The target was a DUF922 domain-containing protein from Sphingomonas.

Target sequence: MQTALAAPALLAALLALQGSTTPFDGIPDVRIEEYAVGGRSVAAIRRAIDAARPTDPNDGKRVDGLSRWNINWRWRRDPQGVCSTSLDNISFSAVVTVPRLADPDVPARVRAQFDRFRATLLAHEDGHVRYAWDHRGDVVTAMNAAGCAGIKDAGMAAVRKIGEHDVAYDKATRHGADVITPFR

Starting binder: EEEEWGNMTAIILFRYEEDDDDTYIEIVIRFYESDDDDDDDDDDRRLVEVIIIRYRRNDDDEEIEVEIRRF

All structures and changes in binding were computational predictions, not laboratory measurements.

## Trial 1

A10K + F14Y changed the binder's first strand. A10 touched target W73 and F14 touched target H124, E125, H128 and D166, while their backbones hydrogen-bonded to target I71 and S67, respectively. With both substitutions, the predicted complex was weaker than the starting one.

The binder adopted a different pose. K10 formed a salt bridge with target D166, but backbone pairing moved to target W69 for K10 and target D64 and G65 for Y14. The larger side chains may not have fitted the original strand alignment.

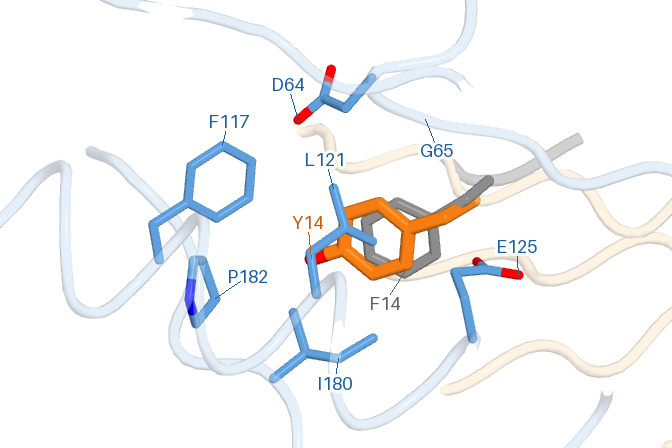
F14Y with the old binder overlaid on the new pose, showing the old side chain in gray, the new in orange and target residues including D64, G65 and L121 in blue. Each close-up shows one of several predicted models, with close polar atoms joined by dashes; the discussion ignores those that don't recur across predictions.

## Trial 2

F14L alone replaced the ring lying against target H124, E125, H128 and D166. This binder was predicted to bind more strongly than the starting design and became the current lead.

L14 kept the backbone bond to target S67 and the contact with target H128. A smaller side chain probably fitted this polar patch more easily.

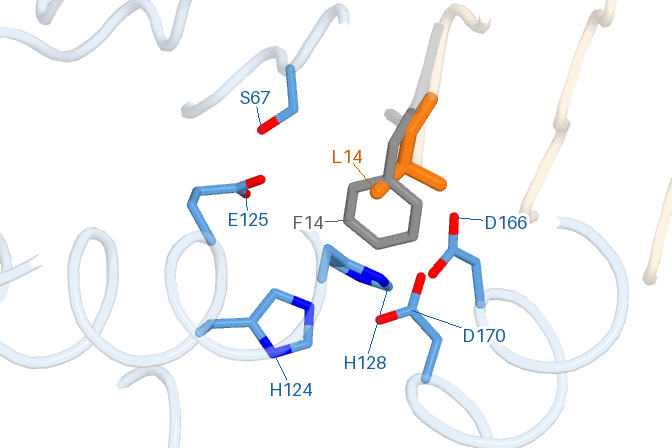
F14L with target S67, H128 and D166.

## Trial 3

A10P altered the alanine that paired with target I71 and touched target W73. Modeling suggested that the binder lost much of its affinity.

P10 touched only target V159. The pairing with target I71 disappeared, as did a backbone bond from binder M8 to target N72. Proline has no amide hydrogen to donate, and here it likely interrupted the sheet shared by the two proteins.

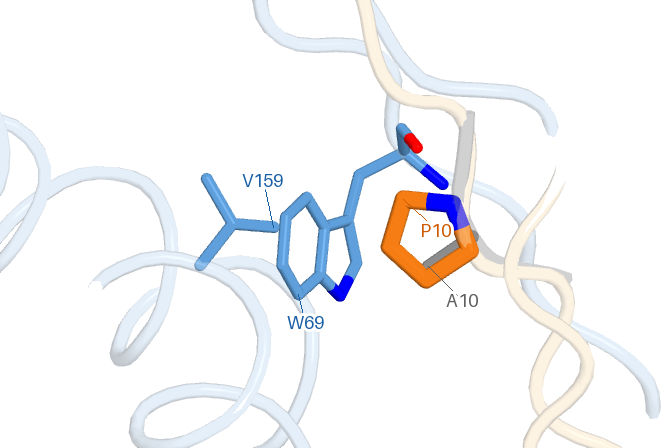
A10P with target W69 and V159, the old binder overlaid on the new pose.

## Trial 4

N7Q + I12A + L14P + E17Y all lay in the first strand. N7 hydrogen-bonded to target N72, I12 touched target W69 and V159, L14 paired with target S67, and E17 grazed target K61 and R62. The modeled complex was tighter, and this design became the current lead.

Q7 rested against target N72 and R74, A12 stayed paired with target W69, and Y17 met target K61. P14 touched target S67 without the backbone bond. Binder A10 now reached target V159, so smaller side chains may have let the strand settle, though no single substitution could be credited.

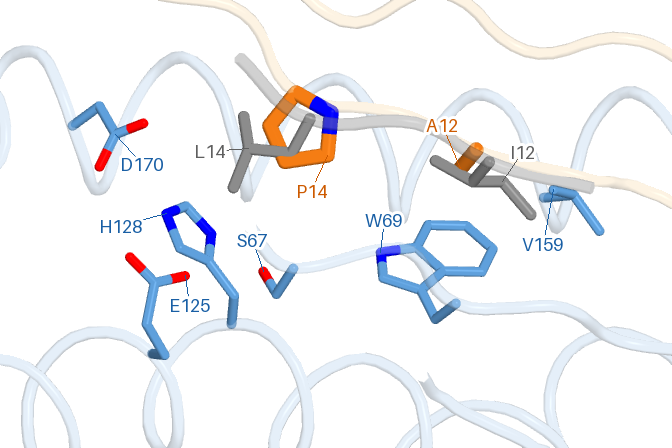
I12A + L14P with target S67, W69, H128 and V159.

## Trial 5

A10Y + I27W + F31W + I53V spanned three binder strands. A10 and F31 both touched target W73 and V159, while I27 and I53 lay on the target helix around G163 and V167. This binder was predicted to bind far more weakly than the current lead.

The pose shifted. Y10 hydrogen-bonded to target D166, but W27 moved to target W69 and H128, and W31 lost target W73. Three enlarged side chains probably overfilled this face.

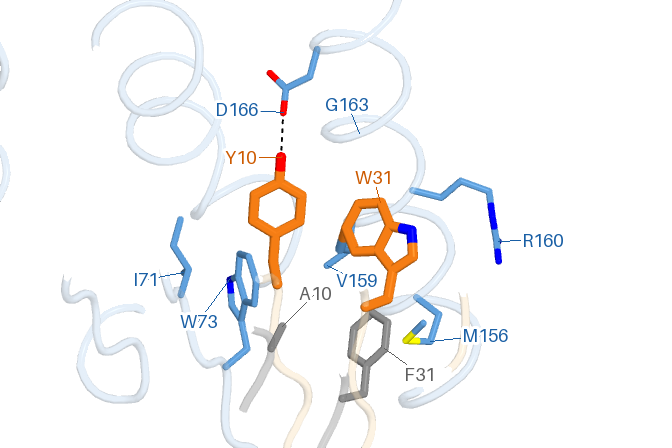
A10Y + F31W with target W73, M156, V159 and D166.

## Trial 6

Y55R replaced a third-strand tyrosine resting on target K171. Modeling suggested a large loss of affinity.

R55 touched target V167 and K171, placing its positive charge near the lysine's. Repulsion was the likely cause, whereas the neutral ring could lie along the lysine's hydrocarbon chain without that cost.

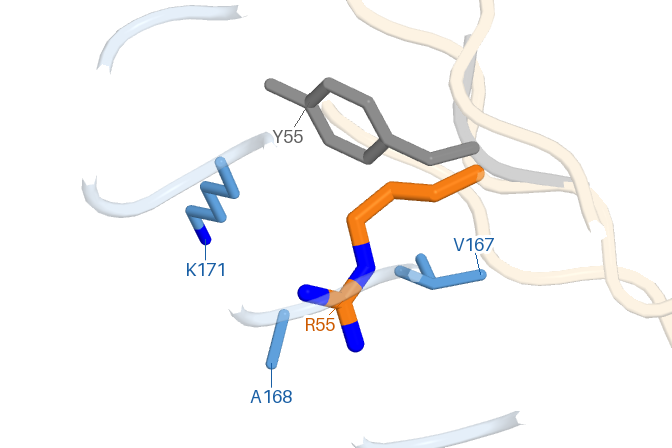
Y55R with target V167, A168 and K171.

## Trial 7

I11E + T23I changed a first-strand residue touching target R68 and a second-strand residue with no lasting target contact. The predicted complex was weaker.

E11 met target N70 and formed no salt bridge with target R68, while I23 remained out of contact. Binder A10 lost target V159 and binder I25 lost target K171, but the contacts did not reveal which substitution was responsible.

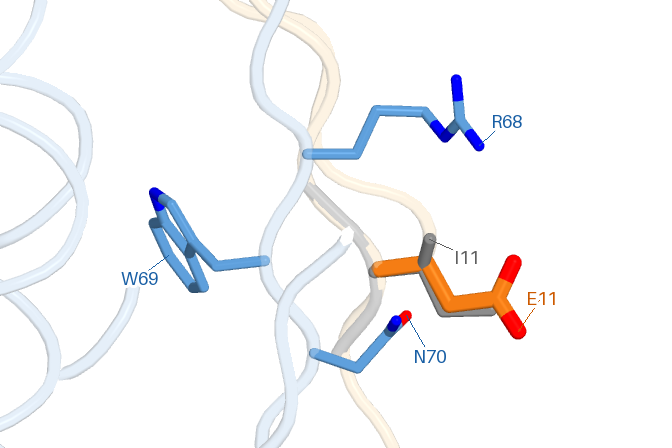
I11E with target R68, W69 and N70.

## Trial 8

In W5S + Q7D, the binder's tryptophan had covered target R74, W75, R76 and N89, and its glutamine had touched target N72 and R74. This binder was expected to bind more weakly than the current lead.

S5 reached only target R76, and D7 formed a salt bridge with target R74. Tryptophan offers arginines a broad surface to lie against, and the new charge pair may not have compensated for its removal.

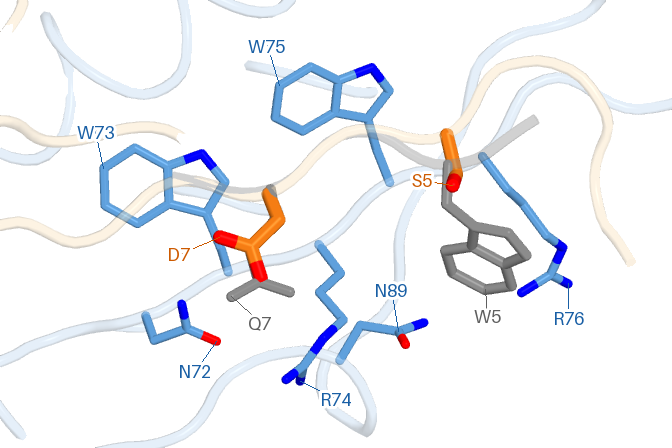
W5S + Q7D with target R74, W75, R76 and N89.

## Trial 9

Q7V + M8W + L13I + I27Y came next. Q7 touched target N72 and R74, M8 nestled among target W73, W75, K152 and M156, L13 touched target L66, and I27 touched target G163, D166 and V167. Modeling indicated that affinity fell sharply.

W8 kept the same four neighbors but lost a backbone bond to target N72. V7 retained only target R74, I13 moved to target R68, and Y27 hydrogen-bonded to target H128 and D170. Binder R15 lost its salt bridge with target D56. Crowding by the two rings was plausible but not isolated.

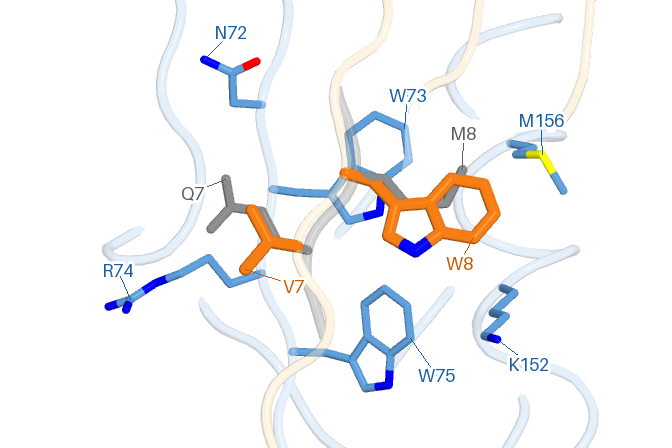
Q7V + M8W with target N72, W73, W75 and M156.

## Trial 10

A12I + F31L restored the original residue opposite target W69 and replaced the binder ring touching target W73, M156 and V159. The computed complex was weaker.

The pose shifted, with I12 still paired to target W69 and L31 only skimming target W73 and V159. Leucine may have underfilled this hydrophobic patch, although added bulk at binder position 12 could also have contributed.

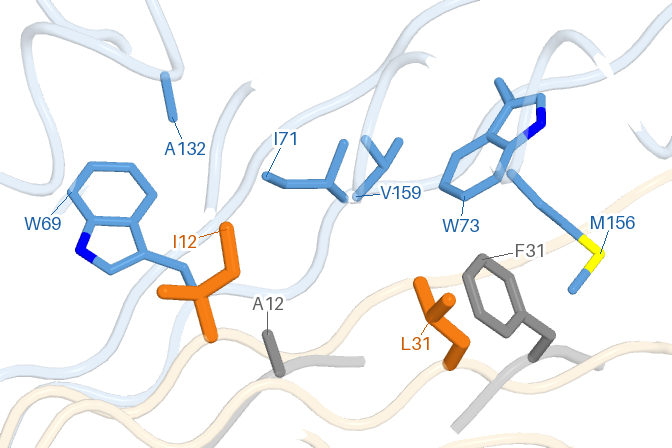
A12I + F31L with target W69, W73, M156 and V159.

## Trial 11

E3I + I25N + F31L + E49N altered a loop and two binder strands. E3 formed a salt bridge with target R76, I25 touched target V167, D170 and K171, and F31 and E49 both met target M156. This binder was predicted to bind far more weakly than the current lead.

I3 touched target R76 and P79 without a charge pair, and N49 stayed on target M156. N25 hydrogen-bonded to target H175 but left target V167 and K171, while L31 lost target V159. The lost salt bridge and reduced hydrophobic contact probably added up.

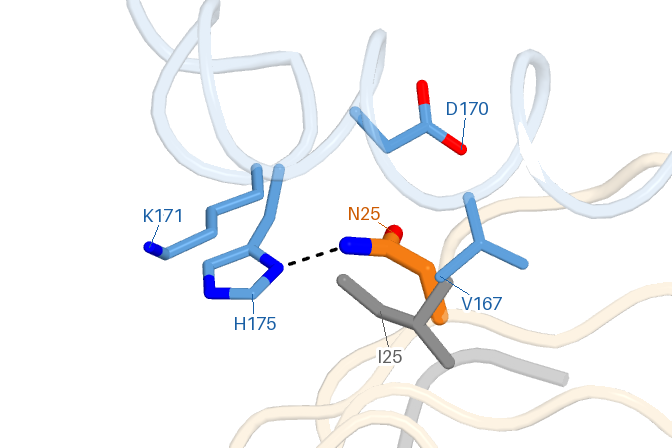
I25N with target V167, D170, K171 and H175.

## Trial 12

E2G + E33R changed a binder loop residue grazing target R77 and P79 and a second-strand glutamate salt-bridged to target K152. Modeling suggested that the binder retained its affinity, and the current lead was kept.

G2 remained peripheral, and R33 put a like charge near target K152. The original salt bridge apparently mattered little, though the contacts did not explain why this charge was tolerated when Y55R was not.

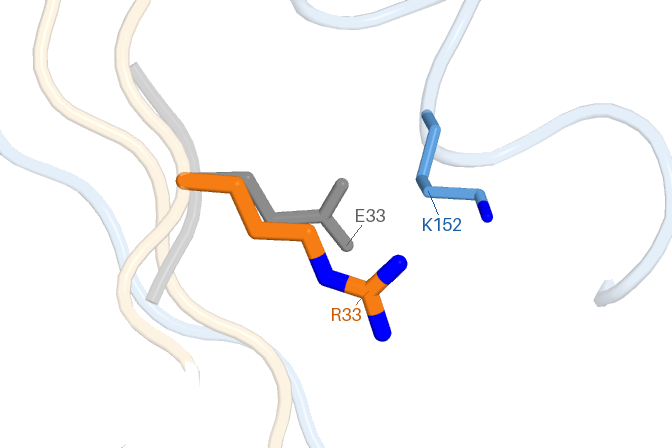
E33R with target K152.

## Trial 13

W5E + I25N replaced the binder tryptophan covering target R74 through R76 and N89, and the isoleucine on target V167, D170 and K171. The predicted complex was weaker.

E5 formed a salt bridge with target R77, but backbone pairing with that arginine slipped from binder E4 to E3, which lost its salt bridge to target R76. N25 lost target K171. The tryptophan may have helped hold this end of the strand in alignment.

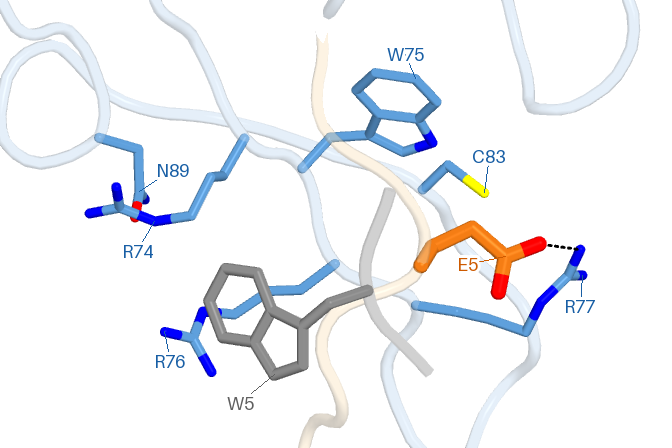
W5E with target R74, W75, R76 and R77.

## Trial 14

I11E alone replaced the binder isoleucine beside target R68. This binder was predicted to bind about as strongly as the current lead, which stayed in place.

E11 again met target N70, while binder L13 took up contact with target R68, perhaps compensating. The loss in trial 7 therefore seemed to come from T23I or from the combination.

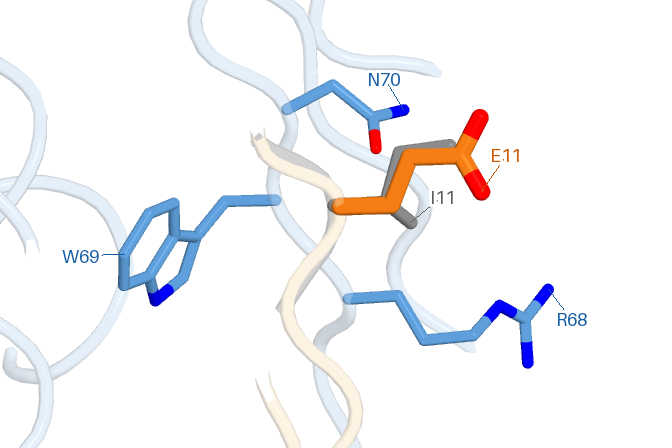
I11E with target R68, W69 and N70.

## Trial 15

M8N + F31Y changed two binder residues that shared target W73 and M156. M8 also touched target W75 and K152, and F31 reached target V159. Modeling suggested a steep drop in affinity.

N8 kept its backbone bonds and hydrogen-bonded to target W75, but lost target K152 and M156. Y31 lost target V159. Both substitutions added polar groups to a largely hydrophobic patch, where shedding their bound water was probably costly.

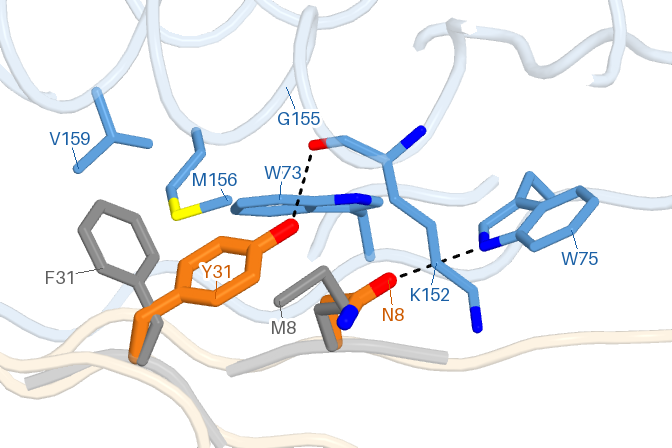
M8N + F31Y with target W73, W75, M156 and V159.

## Trial 16

E1K + E2Q + E3R + L13F altered the binder's acidic tip and first strand. E1 and E2 brushed target P79, E3 formed a salt bridge with target R76, and L13 touched target L66. The modeled complex was weaker.

K1 made no lasting contact, Q2 met target R77, and R3 lost the salt bridge. F13 moved to target P57, N58 and R68. A positive tip likely suited the target's arginines poorly, although the effect of L13F was not separated.

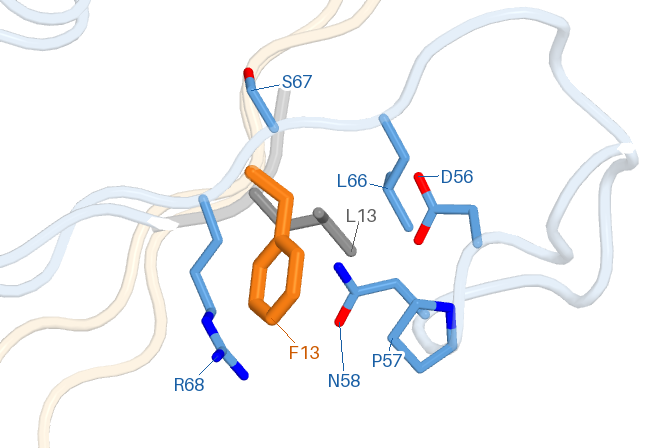
L13F with target P57, N58, L66 and R68.

## Trial 17

Q7D + M8Q + Y16F + Y17D lay along the first strand. Q7 touched target N72 and R74, M8 reached target M156 beside W73, and Y16 and Y17 touched target H175 and K61, respectively. This binder was expected to bind more weakly than the current lead.

D7 kept only target R74, F16 moved to target D170 and R174, and D17 formed a salt bridge with target K61. Q8 hydrogen-bonded to target W73 but, like binder N8 earlier, lost target M156, again suggesting that an amide was a poor replacement for methionine.

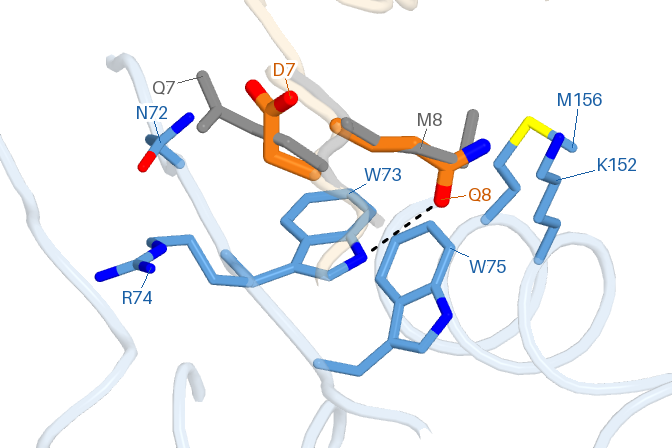
Q7D + M8Q with target N72, W73, R74 and M156.

## Trial 18

E3D + I27V shortened the binder residue salt-bridged to target R76 and the one touching target G163, D166 and V167. Modeling suggested that the binder gained affinity, and it became the current lead.

D3 kept the salt bridge and also nestled against target R76. V27 stayed on target G163 and V167 but left target D166. A closer charge pair or an easier fit against the helix could have explained the gain.

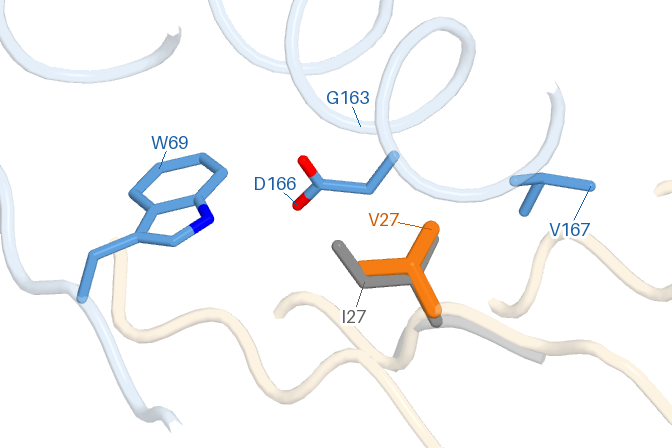
I27V with target G163, D166 and V167.

## What the predictions favored

The trial 18 design was the best overall, with a confidently modeled interface and far stronger predicted binding than the start. It carried E3D + N7Q + I12A + F14P + E17Y + I27V.

Final binder: EEDEWGQMTAIALPRYYEDDDDTYIEVVIRFYESDDDDDDDDDDRRLVEVIIIRYRRNDDDEEIEVEIRRF

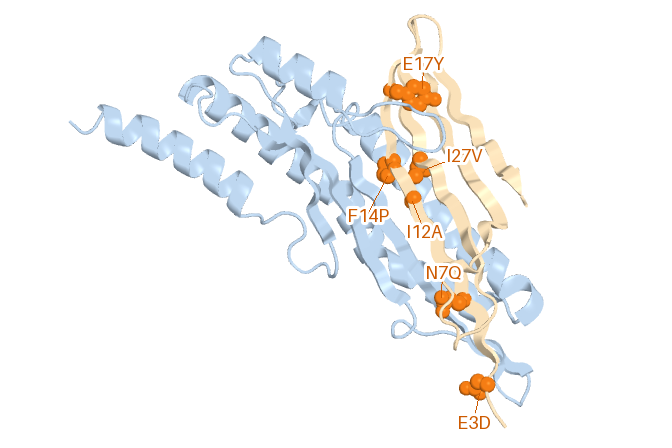
The final complex, with the target in pale blue, the binder in pale orange and the substituted side chains as orange spheres.

The predictions favored a first strand that extended the target's sheet, with binder positions 4, 6, 8, 10 and 12 paired to target R77, W75, W73, I71 and W69. Proline was costly at binder position 10 but accepted at 14, beyond this stretch.

The best models kept binder M8 and F31 on the hydrophobic patch around target W73 and M156, and W5 with an acidic position 3 beside target R76. Along the target helix, they favored aliphatic residues at binder positions 25 and 27 and neutral Y55 against target K171. Compact side chains suited binder positions 10, 12, 14 and 27, while 2, 11 and 33 appeared tolerant.

The predictions argued against large rings at binder positions 10 and 27, amides at 8 and 25, and positive charge at 3 or 55. Apart from the last, these lessons came from combined substitutions and were less certain. New salt bridges and hydrogen bonds repeatedly failed to raise predicted affinity when strand pairing or hydrophobic contact was lost.